Substitutions in a minibinder against a DUF2383 domain

The target was the DUF2383 domain-containing protein from Botrimarina colliarenosi.

Target sequence: MDGPPPPAPLVPVPHRVTLRTLRSACCVLRRSFLAYLSHARPYVGPEAAAEEEVLDELIARQEALADRVAAKVQALGGEEPHCDFPAEFTAAHDVSIGYAMRRAAELHQADLVRLRELREEQHDPDADKLLADVVHEAEAIRDQFKLANQPAGAR

Starting binder: MSPEERKKLRLKLILNDAKSEYKHNKKKMSKKVKEIYEKLIKKIEEILDSDEPINSKGVRELLKEGVSIEGIPEDEKKEFERVIKWLEKSNQ

Structure prediction before any mutation:
Amino acid sequence: MDGPPPPAPLVPVPHRVTLRTLRSACCVLRRSFLAYLSHARPYVGPEAAAEEEVLDELIARQEALADRVAAKVQALGGEEPHCDFPAEFTAAHDVSIGYAMRRAAELHQADLVRLRELREEQHDPDADKLLADVVHEAEAIRDQFKLANQPAGAR
Amino acid sequence: MSPEERKKLRLKLILNDAKSEYKHNKKKMSKKVKEIYEKLIKKIEEILDSDEPINSKGVRELLKEGVSIEGIPEDEKKEFERVIKWLEKSNQ
């Protein structure tokens, strides 16, 4: 997978700018800490089955969201980006699931800000609609973290 | 967390998400899909307000009704199926 392919001859400058933005959004979703936890599973104690259940659901939602963006990149003639996880995520190796859930919620907030910024940079109507749906889904995941991380009985 | 508390948390998460999806996508939803969301939200609220042990059967049946809607968008169908599987994993 070497350098970028030749420019697509049929697509004007706005199409290429749209691809750059969508590829960036795809990286935010694919390299998120939540996505990292699918590869580096936290410890689950005997009393933490509910947290594991929620974590698995949020990972699946994040993966599906990234898949939607990647499909749009491919539909526009681009390739899905290859993104590395930030090196600092390895500091969370062997953590408890409670810690992982709280940390994932914090880092997800930064990702949500970045996704909103990417949407604001976008002027193509189709990309704006997709990124609006991406931001909505990311906000839903944030709300799920908030509910799942509440002390028992708080809601 | 007790098994009953887990069931309650799961329904709260589903309820919050259903309200969010309804609010966000209402304009794009068909009448039949809107009706499923409205019934789903009402059913879950009734279950959560009840003192009875949590029973997700009615919620699962509404979701299955949604999956069967003629012409339902594929992404909506997948979402309903995902939630059905989530509810089935923890307590048939």

All structures here were computed, and each outcome came from comparing predicted interface scores, not from measurement.

The first step combined L13V, W86F and K89L. Binder L13 lay against target Q144 and L147, W86 hydrogen-bonded to target E53 and rested on E57, and K89 had no regular partner. Predicted affinity fell, and the starting binder remained the working design. The variant could not be placed reliably, but valine's shorter reach and the loss of the indole NH are both plausible costs.

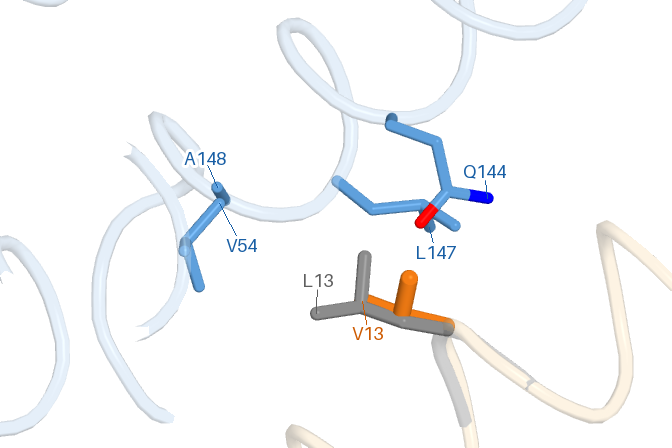
L13V laid onto the earlier pose near target V54, Q144, L147 and A148, with the old side chain gray, the new one orange and target residues blue. The close-ups each come from a single predicted structure, whose polar contacts are dashed; the text follows the consensus of the predictions, so the two can differ.

Step 2 tried E21F and S90T. Binder E21 hydrogen-bonded to target H136 while sitting near the like charge of E137, and S90 grazed target E53. The result was inferior by the score. Its binding mode was uncertain, although a bulky ring may be a poor match for the polar surface around H136.

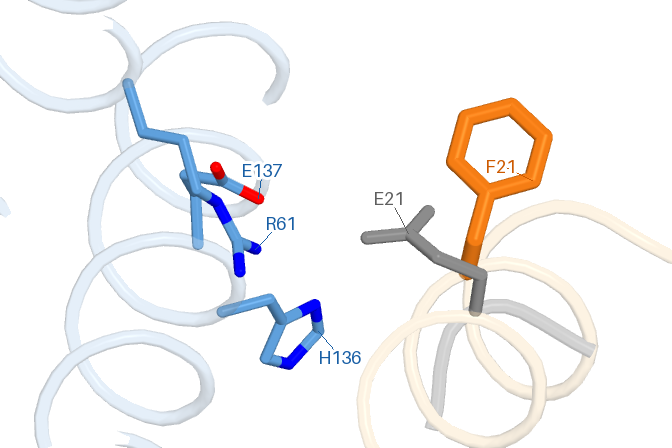
E21F with target R61, H136 and E137.

Next came D17E and S20N. Binder D17 formed a salt bridge with target R61, and S20 only brushed target H136. This pair made a poorer predicted binder, with no dependable pose. Glutamate keeps the charge, so if position 17 was responsible, the extra length was probably the difficulty.

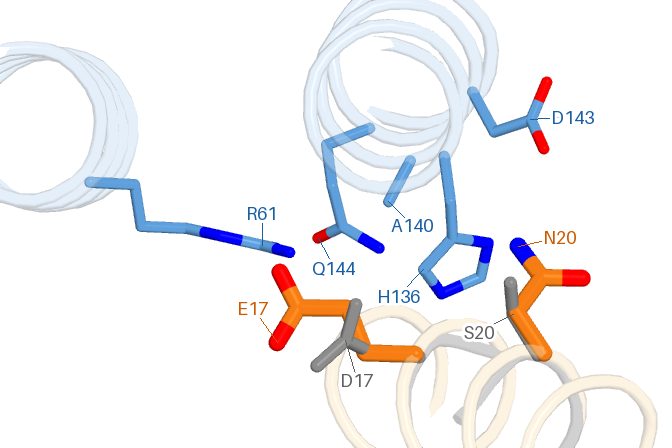
D17E and S20N laid onto the earlier pose near target R61, H136, A140, D143 and Q144.

Step 4 paired L13M, at the leucine touching target Q144 and L147, with K28E, at a lysine bridged to target D133. Predicted affinity rose sharply, and this became the working design. M13 kept the leucine's contacts, including a backbone hydrogen bond to Q144, and also reached target V54. E28 paired with target K129 instead, and binder D17 gained a hydrogen bond to Q144. Long, flexible methionine may fill the hydrophobic space between V54 and L147 better, though neither substitution was tested alone.

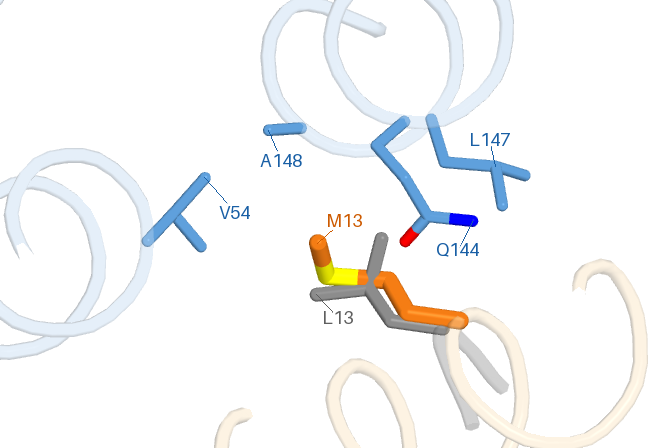
L13M with target V54, Q144, L147 and A148.

R6M, N16K and W86M made up step 5. Binder R6 hydrogen-bonded to the backbone of target A49, lay on A50 and paired with E53; N16 touched target L147, and W86 engaged E53 and E57. The variant was expected to be a much weaker binder. No trustworthy pose emerged, but methionine could replace neither the arginine's nor the tryptophan's polar bonds to E53.

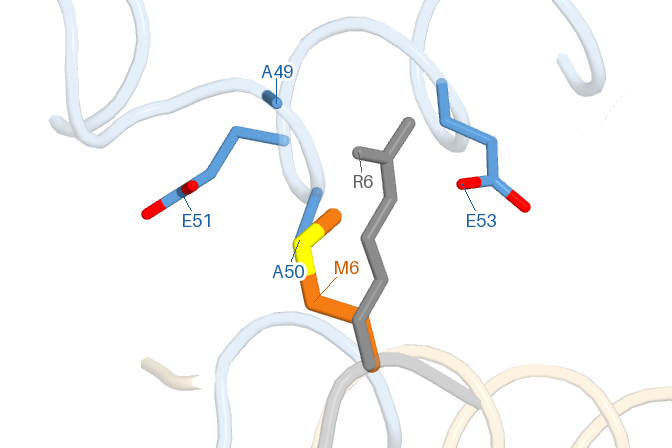
R6M laid onto the earlier pose near target A49, A50, E51 and E53.

In step 6, R10F and E28N replaced binder residues bridged to target E53 and K129, respectively, while K89R changed one without a steady contact. Predicted affinity was about the same, and the working design was kept. F10 lay across target A50, E53 and V54, while N28 and R89 found no lasting partner. The ring's packing may have offset the lost salt bridges, or these exposed ion pairs may have been worth little.

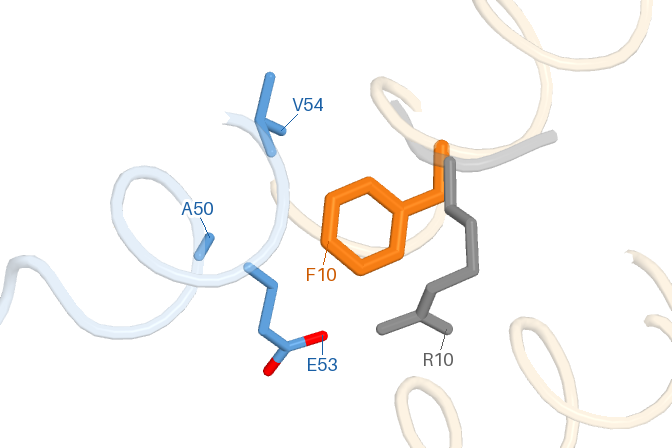
R10F with target A50, E53 and V54.

Step 7 introduced M13L, D49N and W86M. Binder M13 touched target V54, Q144 and L147, D49 had no target partner, and W86 sat on target E53 and E57. Predicted affinity decreased greatly. Leucine no longer reached V54, M86 merely skimmed E57, and binder R82 lost its bridge to E57, although R10 gained one. The thinner packing at 13 and 86 probably mattered, in unknown proportion.

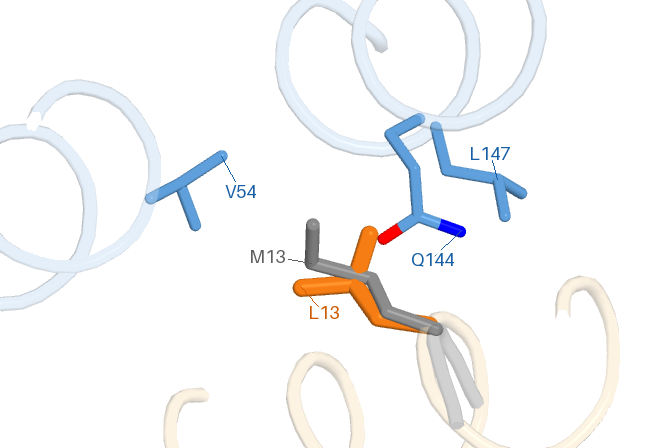
M13L with target V54, Q144 and L147.

Step 8 brought G58E, at a glycine with no steady target contact, and D75L, at an aspartate that just reached target R68. The variant was superior by the score and was carried forward. L75 settled against R68, binder S90 gained a hydrogen bond to target E53, and E58 stayed out of contact. Leucine can pack along an arginine's aliphatic stem, and replacing a helical glycine may have steadied the binder itself.

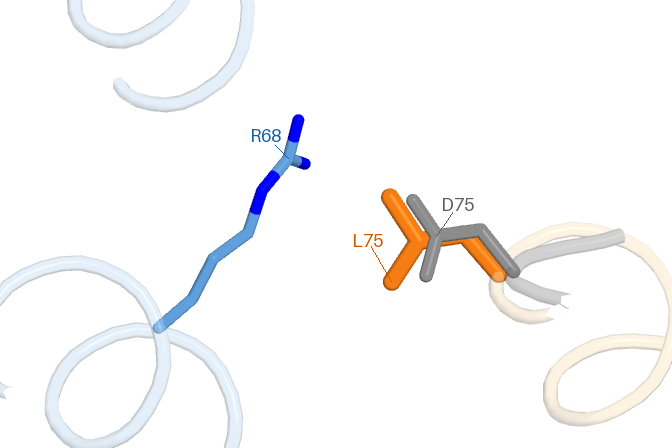
D75L with target R68.

N16K, E21S and K32E followed in step 9. Binder N16 rested on target L147, E21 lay by target H136 and E137, and K32 had no regular partner. This was a better predicted binder and became the working design. K16 extended from L147 to target D143, S21 only grazed H136, and E32 made no stable contact. Lysine's long stem and positive tip would suit a leucine beside an aspartate, while serine plausibly relieved repulsion from E137. N16K had also been in step 5, which points to the methionines as the problem there.

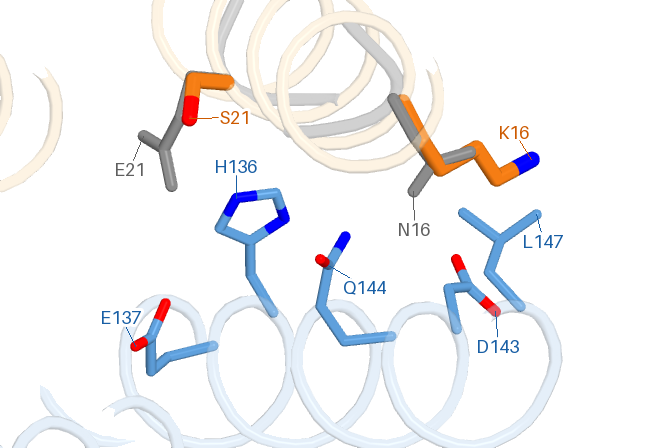
N16K and E21S with target H136, E137, D143, Q144 and L147.

Step 10 tested D17P and R82K. Binder D17 bonded to target R61 and Q144, while R82 paired with target E57 and lay against R61 despite their shared charge. Predicted affinity fell steeply, and the binder's placement became uncertain. Proline removes the carboxylate and tends to disrupt a helix, a likely cause, though lysine may also have been an inadequate stand-in for arginine.

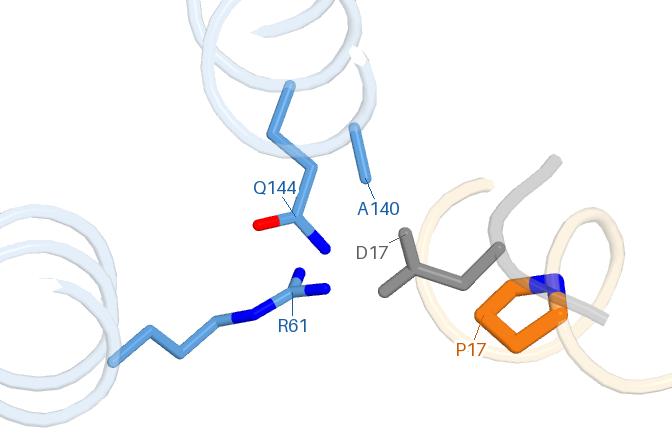
D17P with target R61, A140 and Q144.

Step 11 made L9F, where the leucine touched target L147, and W86K, at the tryptophan on target E53 and E57. A weaker binder was expected from this pair. F9 spread over target V54, L147, A148 and R155, and K86 formed a salt bridge with E57, but both position 86 and binder S90 lost their hydrogen bonds to E53. The added contacts may not have repaid the loss of tryptophan, or the ring at 9 may have crowded the site.

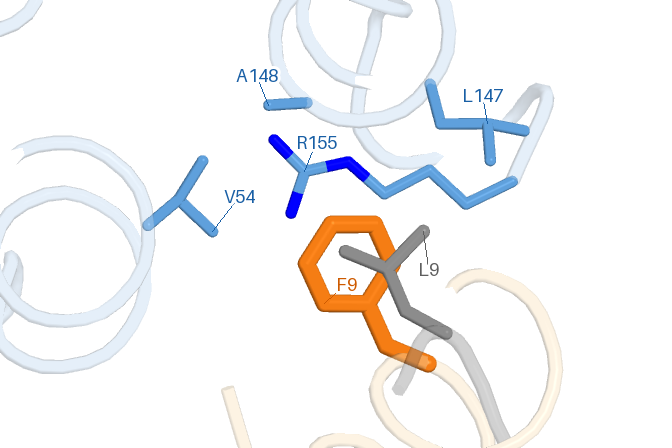
L9F with target V54, L147, A148 and R155.

In step 12 the substitutions were D17Y, S20L and E28Q. Binder D17 held target R61 and Q144, S20 brushed H136, and E28 paired with target K129. The variant proved far inferior by the score and lacked a credible pose. Since the K129 bridge had been lost without net harm in step 6, a large neutral ring in place of D17 is the likelier culprit, possibly along with L20.

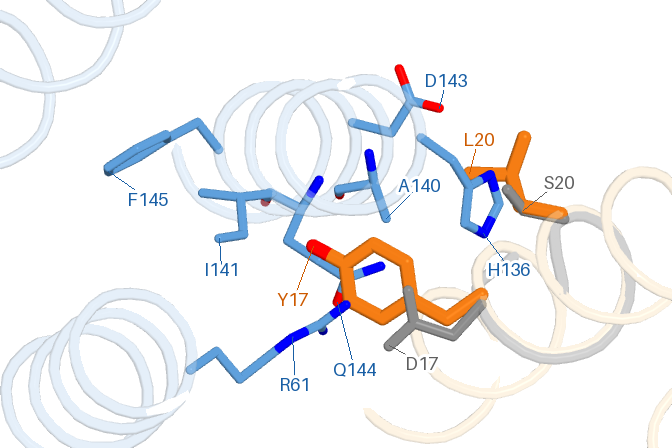
D17Y and S20L laid onto the earlier pose near target R61, H136, A140, D143 and Q144.

Step 13 combined M13L, E28D and I36Q, changing the methionine on target V54, Q144 and L147, the glutamate paired with target K129, and an isoleucine outside the interface. Predicted affinity dropped a long way. No reliable complex was obtained. Leucine's failure to reach V54 may again have counted, and a polar residue at 36 could have loosened the binder's own packing.

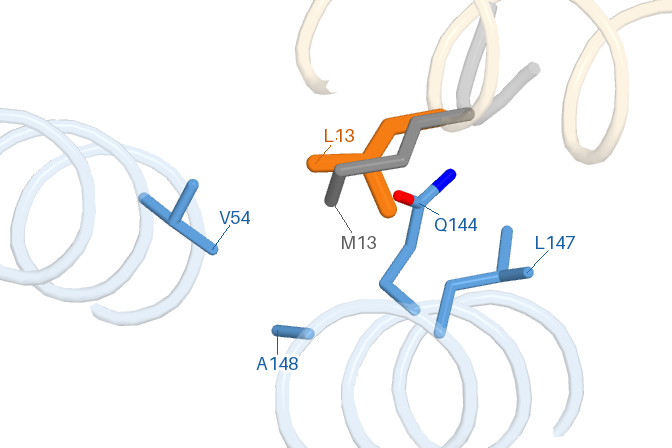
M13L with target V54, Q144, L147 and A148.

M13Y, S20Q and R82I came in step 14. Binder M13 sat between target V54 and L147, S20 was at the edge of H136, and R82 engaged target E57 and R61. The outcome was a much poorer predicted binder, whose position was unresolved. A rigid tyrosine may not fit where methionine bends into place, and isoleucine cannot pair with E57.

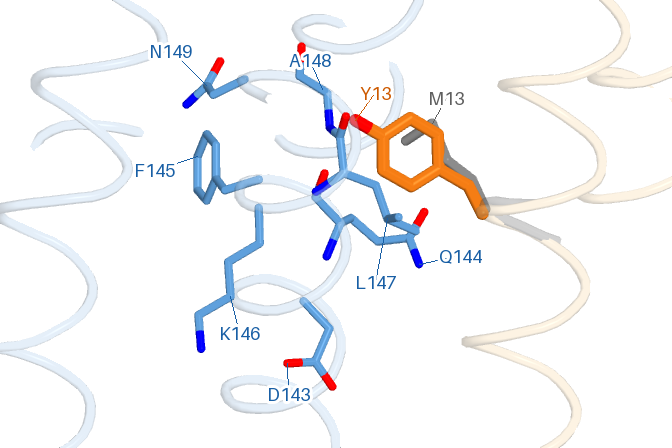
M13Y laid onto the earlier pose near target Q144, L147 and A148.

Step 15 tried P3E, E28D and S90A. Binder P3 had no steady contact, E28 was bridged to target K129, and S90 hydrogen-bonded to target E53. Predicted affinity hardly moved, so the working design stood. E3 found no partner, and D28 and A90 only skimmed K129 and E53. Both lost bonds therefore looked dispensable, and E28D an unlikely cause of the fall in step 13.

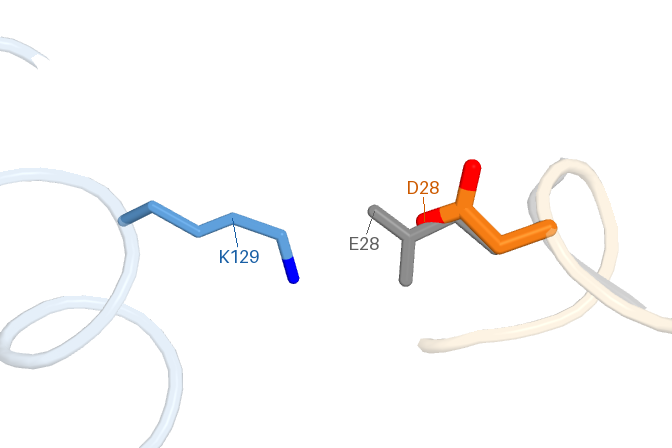
E28D with target K129.

Step 16 introduced K12R, N25Y and E76A. Binder K12 lightly touched target L147, and N25 and E76 had no regular partners. Predicted affinity increased, and all three were carried forward. Y25 covered target D133 and H136, R12 lay against target R155, and A76 remained out of contact. Binder R10 gained a bridge to target E57, while W86 lost its packing on E53 and E57, S90 lost its hydrogen bond, and E28 drew near the like charge of D133. The new tyrosine surface may have helped, as may R12, since arginines can stack despite their charge.

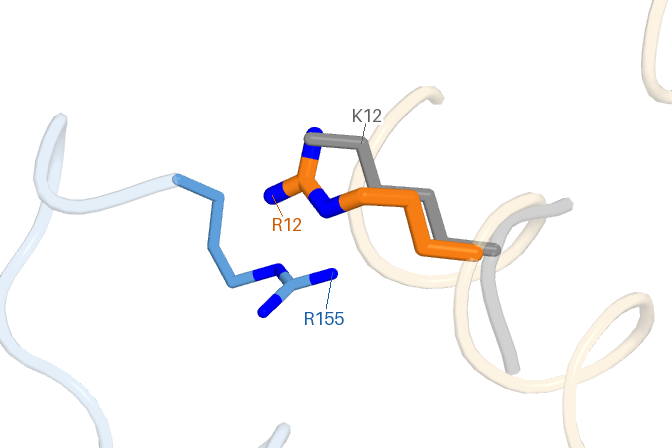
K12R with target R155.

Step 17 made R12E, M13A and E28Y, replacing binder residues that touched target R155, the V54 and L147 patch, and K129, respectively. This variant was expected to bind far more weakly, and it had no convincing pose. Glutamate might have complemented R155, but alanine would leave the methionine's space largely empty, which seems the most probable cost.

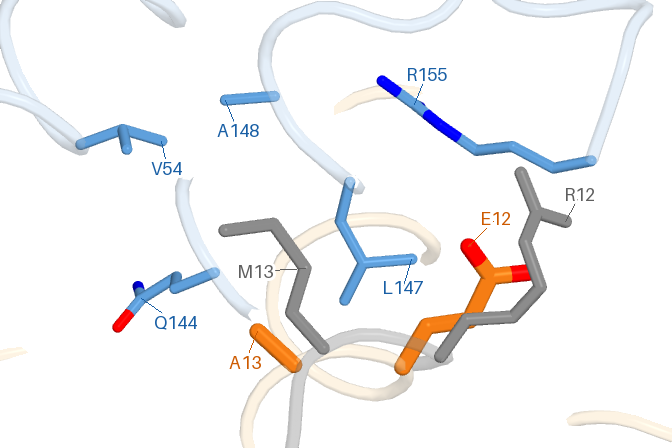
M13A and R12E with target V54, Q144, L147, A148 and R155.

Step 18 paired S20E, at the serine brushing target H136, with K89H, at a lysine by then bridged to target E53. The variant was level by the score and was not adopted. E20 only grazed H136 and D143, and H89 had no lasting contact. Binder S21 gained a hydrogen bond to H136, while D17 lost its packing on target Q144. These small changes may simply have cancelled.

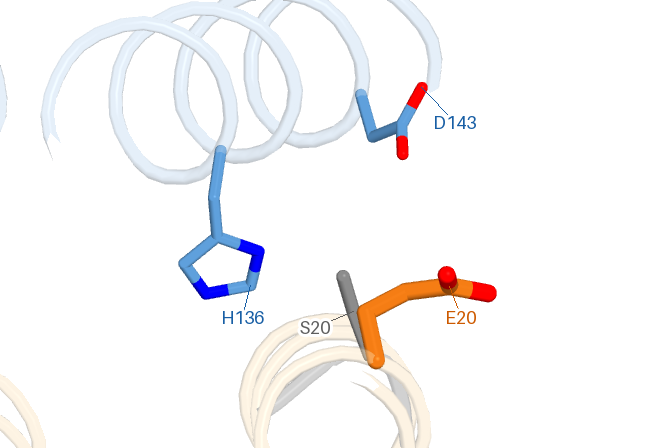
S20E with target H136 and D143.

The best design was the one from step 16, with a confidently modelled interface and a predicted affinity far above that of the start. It carried K12R, L13M, N16K, E21S, N25Y, K28E, K32E, G58E, D75L and E76A.

Final binder: MSPEERKKLRLRMILKDAKSSYKHYKKEMSKEVKEIYEKLIKKIEEILDSDEPINSKEVRELLKEGVSIEGIPELAKKEFERVIKWLEKSNQ

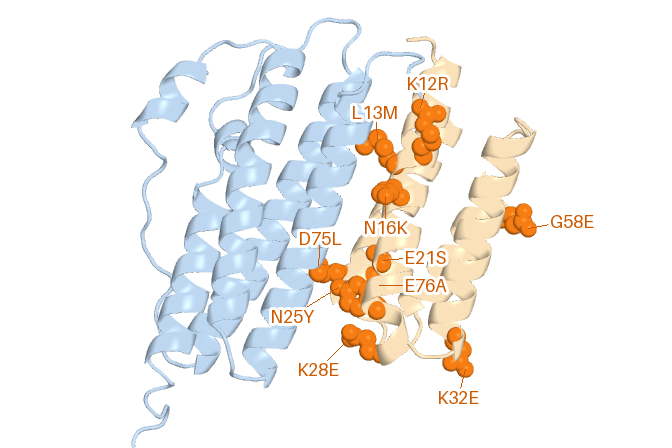
The final complex, with the target pale blue, the binder pale orange and side chains that differ from the start as orange spheres.

The predictions favor a binder whose first helix carries most of the interface, though every inference here rests on grouped substitutions. Position 13 appears to need a long, flexible hydrophobe reaching target V54, Q144 and L147, and position 17 a short carboxylate for target R61 and Q144. Variants that gave up M13 or D17 were always inferior by the score. So were those that replaced binder R6, R82 or W86, which lay near the target's acidic E53 and E57 for much of the run.

Around that core, the predictions favor lysine at 16 over target D143 and L147, a small neutral residue at 21, tyrosine at 25 beside binder H24 on target D133 and H136, and arginine at 12 against target R155. Leucine at 75 was also favored, although its partner shifted from target R68 to D133. Binder positions 10, 20, 28, 89 and 90 tolerated some change. They argue against shorter or aromatic side chains at 13, against lengthening or neutralizing D17, and against giving up the tryptophan at 86.